Student: The target is a DUF4351 domain-containing protein from Chromatiaceae, with this sequence: MPRAGDVKGKAEGKAESLKRLLVRRFGPLPVWAMQRIGAAPVAQLDAWLDGILDAQSVEELIGGDEG

The starting binder is an antibody Fv: VH: QVQLQQSGAELVKPGASVKLSCKASGYSFTGVLMNWVRQRPEQGLEWIGWIYLSKGKTQYNEKFKGKATLTTDTSSSTAYMQLSRLTSEDSAVYFCARENKDLDLYYWGQGTLVTVSA VL: DIVMTQSPATLSVTPGDRVSLSCRASQSIYENLHWYQQKSHESPRLLIKYASILESGIPSRFSGSGSGSDFTLSINSVEPEDVGVYYCQNDRGFRWTFGAGTKLELK

Where do they meet?

Tutor: On a mostly helical surface. Binder residues carry HC or LC for heavy or light chain, target residues have no prefix, and numbering is sequential along each chain. At the start, R24 forms salt bridges with HC E99 and LC D91, L53 lies against HC W50 and HC Y52, and LC F94 spans L21, R24, R25 and L53. All structures and binding effects here come from computation, not measurement.

Student: Does LC Y50→L loosen the binder's hold on the target?

Tutor: Yes, the predicted hold is reduced. Tyrosine rests against R20 and hydrogen-bonds to R24, whereas leucine only grazes R20. New contacts with R24 from LC N32 and LC D91 apparently don't compensate. The start remains our working design, the one each replacement is made on and compared with.

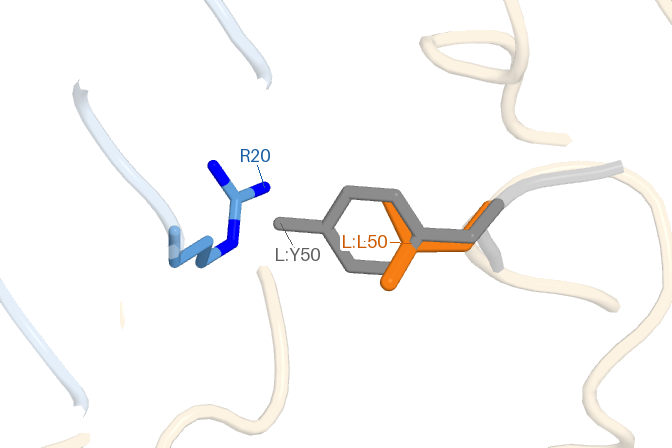
LC Y50→L beside R20, with the old binder laid onto the new pose, the old side chain gray, the new one orange and target residues blue. The close-ups each come from a single predicted structure, whose polar contacts are dashed; the description keeps to bonds found in a majority of the models.

Student: Does HC Y52→T/LC D91→Q strengthen binding?

Tutor: No, predicted binding gets far weaker, and no reliable pose emerges. The original residues supply packing on L53 and a salt bridge to R24. Either loss could matter, and this design can't separate them.

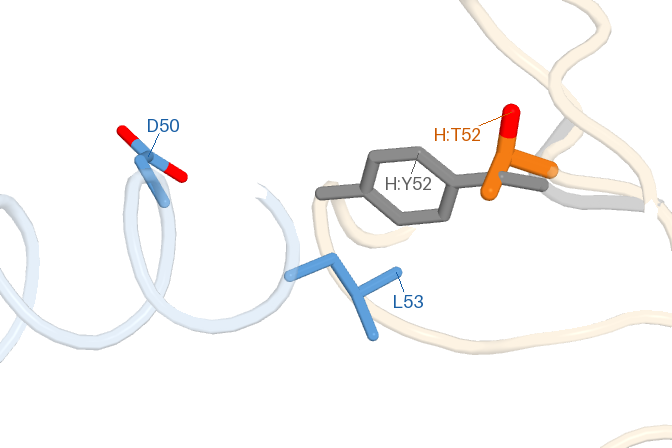
HC Y52→T near D50 and L53, laid onto the earlier pose.

Student: Summarise what HC D102→G/LC N32→D does to binding.

Tutor: Sharply reduced binding is predicted. Beforehand, HC D102 only brushes S17, and LC N32 brushes V23 and R24. The variant can't be placed with confidence, and those faint contacts don't explain so large a drop.

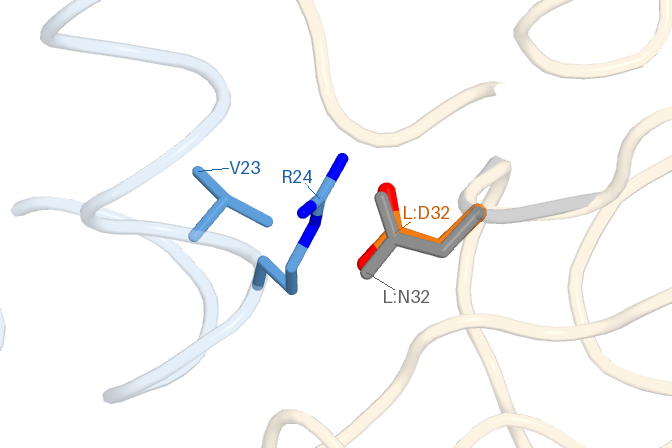
LC N32→D near V23 and R24, laid onto the earlier pose.

Student: Might LC Y50→E be expected to bind more poorly?

Tutor: Yes, much poorer binding is expected, with no dependable pose. An acid might seem suited to R20 and R24, but charge apparently can't substitute for tyrosine's broad ring and hydrogen-bonding hydroxyl.

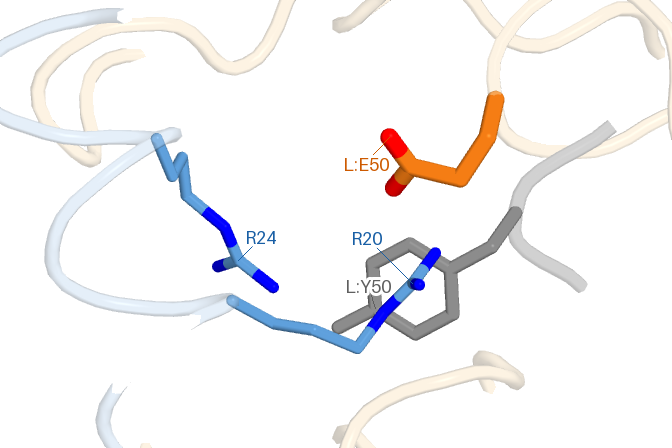
LC Y50→E with R20 and R24.

Student: Is HC K101→L/LC N32→I an improvement over the working design?

Tutor: Yes, a predicted improvement, and both replacements carry forward. HC 101 goes from skimming S17 to packing against L21, while LC 32 turns light contact with V23 and R24 into packing. Nearby, HC L103 leaves S17 and L21, and HC D102 gains a salt bridge to K14 and contact with L49, though it nears the like-charged D46. Better nonpolar fit plausibly helps, but neither replacement can take the credit alone.

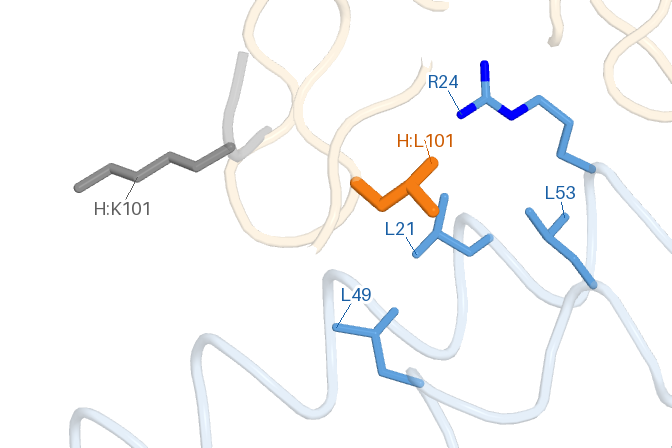
HC K101→L among L21, R24, L49 and L53, with the old binder laid onto the new pose.

Student: Does LC I32→H reduce the hold on the target?

Tutor: Yes, the modelled hold is greatly reduced. Isoleucine fits against V23 and R24, while histidine yields no trustworthy pose. Its flat, more polar ring may be a poor match for that patch.

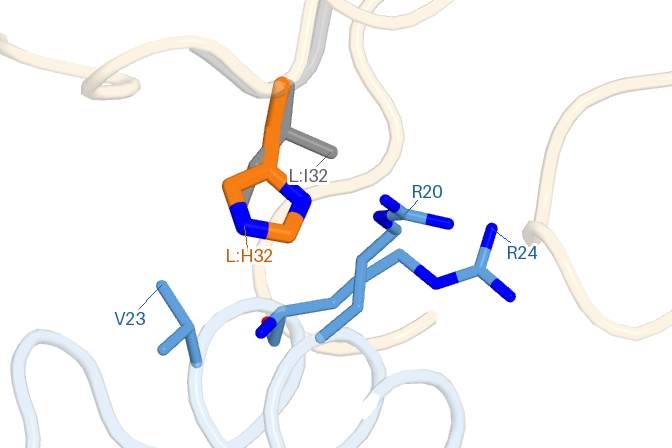
LC I32→H near R20, V23 and R24, laid onto the earlier pose.

Student: Does HC D104→Q make binding stronger?

Tutor: No, computed binding gets far weaker. Aspartate forms a salt bridge with R20, while neutral glutamine finds no lasting contact. The pose shifts too: HC L103 displaces HC L101 on L21, and the bridges from HC K55 to D54 and HC D102 to K14 disappear. The pairing with R20 may help orient the whole binder.

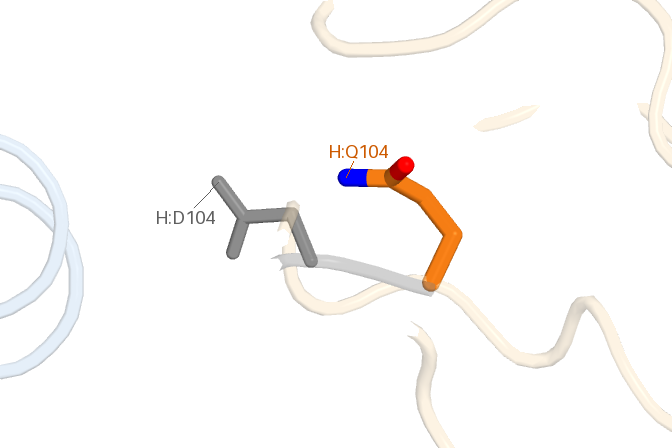
HC D104→Q, with the old binder laid onto the new pose and no target residue close enough to draw.

Student: What is the binding consequence of HC K55→I?

Tutor: Reduced binding is predicted. Lysine hydrogen-bonds to the backbone of D50 and pairs with D54. Isoleucine can do neither and hardly reaches D54, suggesting that this acidic stretch prefers a positive partner.

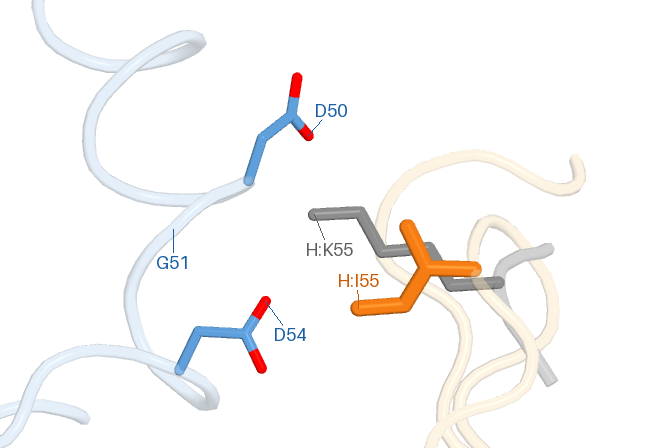
HC K55→I beside D50, G51 and D54.

Student: Might HC G31→F bind more poorly?

Tutor: No, it is expected to bind better, and it joins the working design. Glycine has no steady contact, whereas phenylalanine lies against D46, L49 and D50. HC D102 also loses its packing on L49 and its closeness to D46. The gain probably reflects added surface contact, perhaps with less charge repulsion.

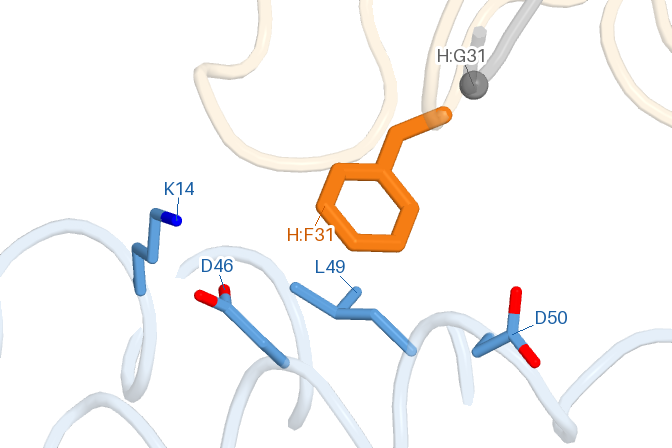
HC G31→F with K14, D46, L49 and D50.

Student: Does HC D102→N/LC R92→P improve on that design?

Tutor: No, it's a predicted step backward. Asparagine keeps the backbone hydrogen bond to S17, adds a hydrogen bond to K14 and meets L49. LC 92 only grazes R24 either way. However, the hydrogen bonds from HC K55 to the D50 backbone and LC Y50 to R24 vanish. Those losses may outweigh the gains, and either replacement could be responsible.

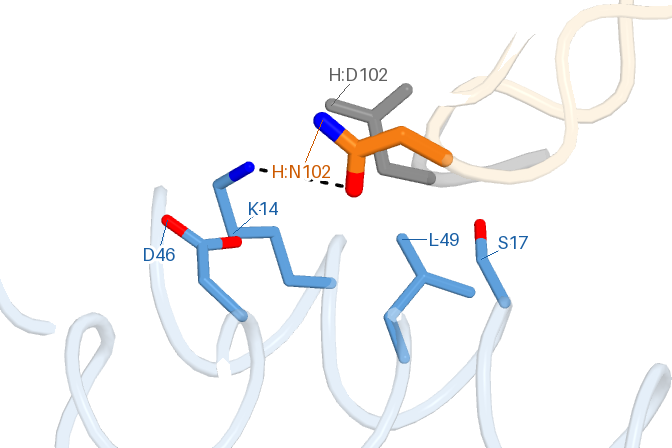
HC D102→N among K14, S17, D46 and L49.

Student: Does LC Y50→K weaken the hold?

Tutor: Yes, the predicted hold is much weaker. Tyrosine's contacts with R20 and R24 give way to a positive charge beside the positive R20, and LC I32 loses V23. Repulsion likely contributes, but since leucine and glutamate also fare worse, losing tyrosine itself seems costly.

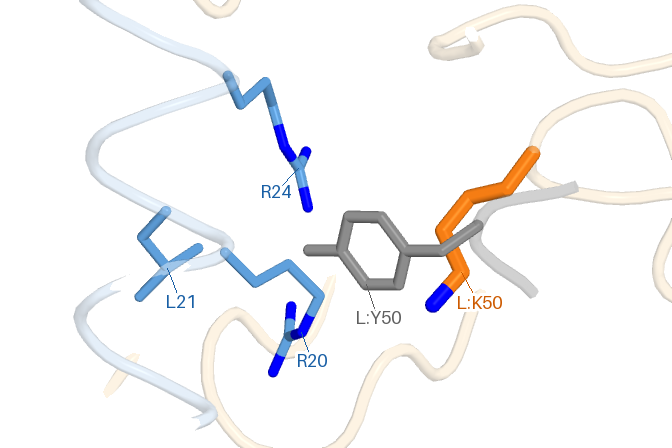
LC Y50→K near R20, L21 and R24.

Student: Does HC Y52→F strengthen binding?

Tutor: No, computed binding stays about the same. Both rings rest on L53, so the hydroxyl looks dispensable here. The working design keeps tyrosine.

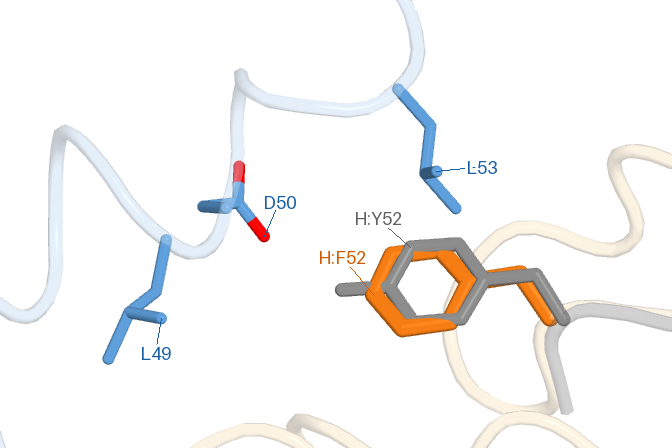
HC Y52→F beside L49, D50 and L53.

Student: Summarise the effect of LC F94→W.

Tutor: Greatly reduced binding is predicted. Tryptophan retains phenylalanine's contacts with L21, R24, R25 and L53 and adds I52, while HC L101 gains L53. The contacts don't explain the drop, though the larger ring might strain the fit.

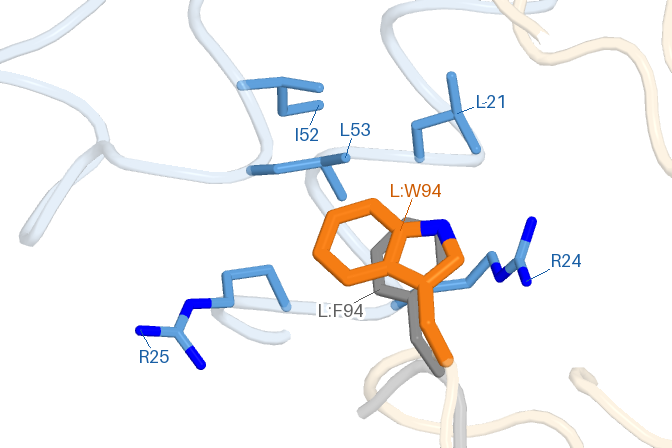
LC F94→W among L21, R24, R25, I52 and L53.

Student: Would you expect HC E99→G to bind more poorly?

Tutor: Yes, poorer binding is expected. Glutamate makes a salt bridge with R24, and glycine makes no persistent contact. Depriving that arginine of an acidic partner is the likely cost.

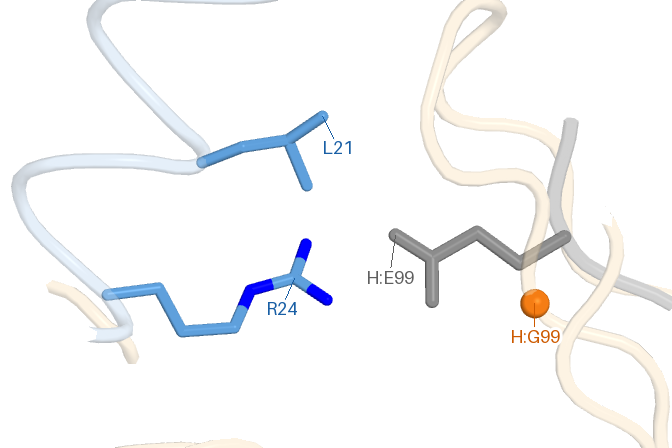
HC E99→G near L21 and R24.

Student: Is LC I53→L an improvement over the working design?

Tutor: No, it's predicted to be on par, and it isn't kept. Both side chains merely brush R20, consistent with a peripheral position that tolerates a small change of shape.

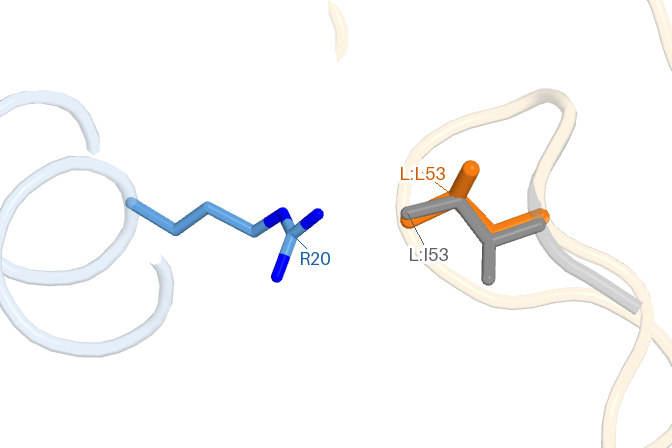
LC I53→L beside R20.

Student: Does HC Y106→E reduce the binder's hold?

Tutor: No, the modelled hold is essentially unaffected. Tyrosine hydrogen-bonds to R24, while glutamate settles on no target residue, so this particular bond seems to contribute little. Tyrosine stays in the working design.

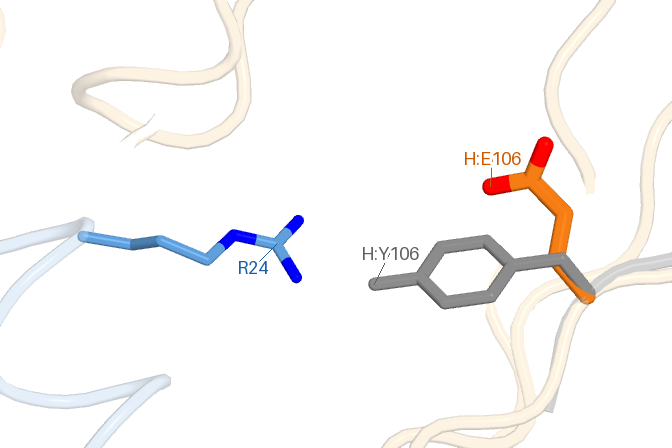
HC Y106→E with R24.

Student: Does LC D91→I strengthen binding?

Tutor: No, predicted binding gets far weaker, leaving no reliable pose. Aspartate both packs against R24 and balances its charge, which isoleucine cannot do. The earlier design containing LC D91→Q also fits a need for an acid here, but this one isolates the position.

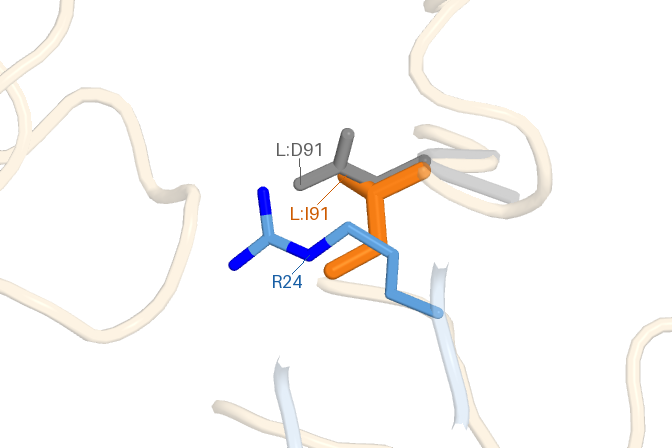
LC D91→I near R24, laid onto the earlier pose.

Student: What does HC F29→A/LC I53→L mean for binding?

Tutor: Roughly unaltered binding is predicted, and neither replacement is kept. HC 29 has no stable target contact before or after. LC 53 goes from brushing R20 to packing against it, with no evident benefit to the pair.

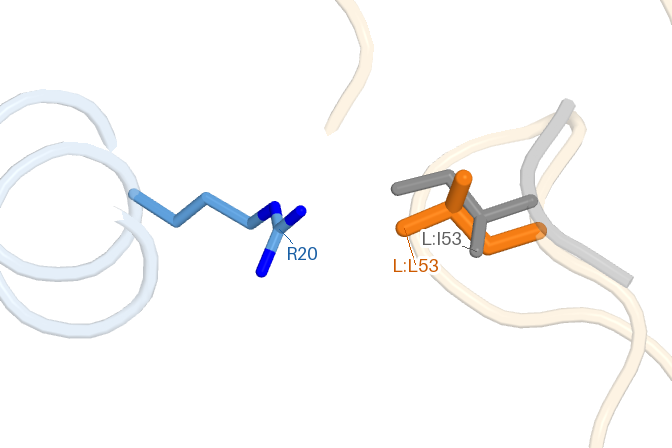
LC I53→L next to R20.

Student: Which design is best overall?

Tutor: The one carrying HC G31→F/HC K101→L/LC N32→I. It is predicted to bind better than the start, with moderate confidence in its interface. Its sequence is: VH: QVQLQQSGAELVKPGASVKLSCKASGYSFTFVLMNWVRQRPEQGLEWIGWIYLSKGKTQYNEKFKGKATLTTDTSSSTAYMQLSRLTSEDSAVYFCARENLDLDLYYWGQGTLVTVSA VL: DIVMTQSPATLSVTPGDRVSLSCRASQSIYEILHWYQQKSHESPRLLIKYASILESGIPSRFSGSGSGSDFTLSINSVEPEDVGVYYCQNDRGFRWTFGAGTKLELK

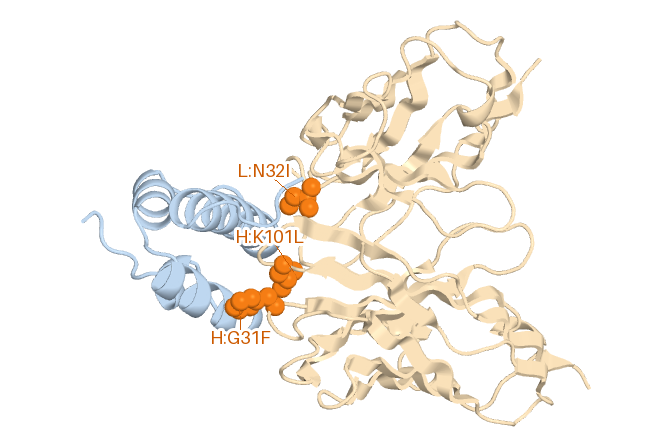
The whole final complex, with the target pale blue, the binder pale orange and side chains that differ from the start as orange spheres.

Student: What does this target want from a binder?

Tutor: The predictions favor acids facing its arginines: LC D91 and HC E99 at R24, and HC D104 at R20. They favor tyrosine at LC 50, touching both arginines, and a positive HC K55 toward D50 and D54.

Around those charges, they favor well-fitted nonpolar side chains: phenylalanine at HC 31 against D46, L49 and D50, phenylalanine at LC 94 between L21 and L53, and, as a pair, HC L101 on L21 and LC I32 on V23 and R24. Either tyrosine or phenylalanine serves at HC 52 against L53, while HC 106 and LC 53 tolerate the replacements tried.

They argue against removing those salt bridges, putting leucine or either charge at LC 50, placing histidine at LC 32, or enlarging LC 94 to tryptophan. Extra contacts alone don't guarantee better predicted binding.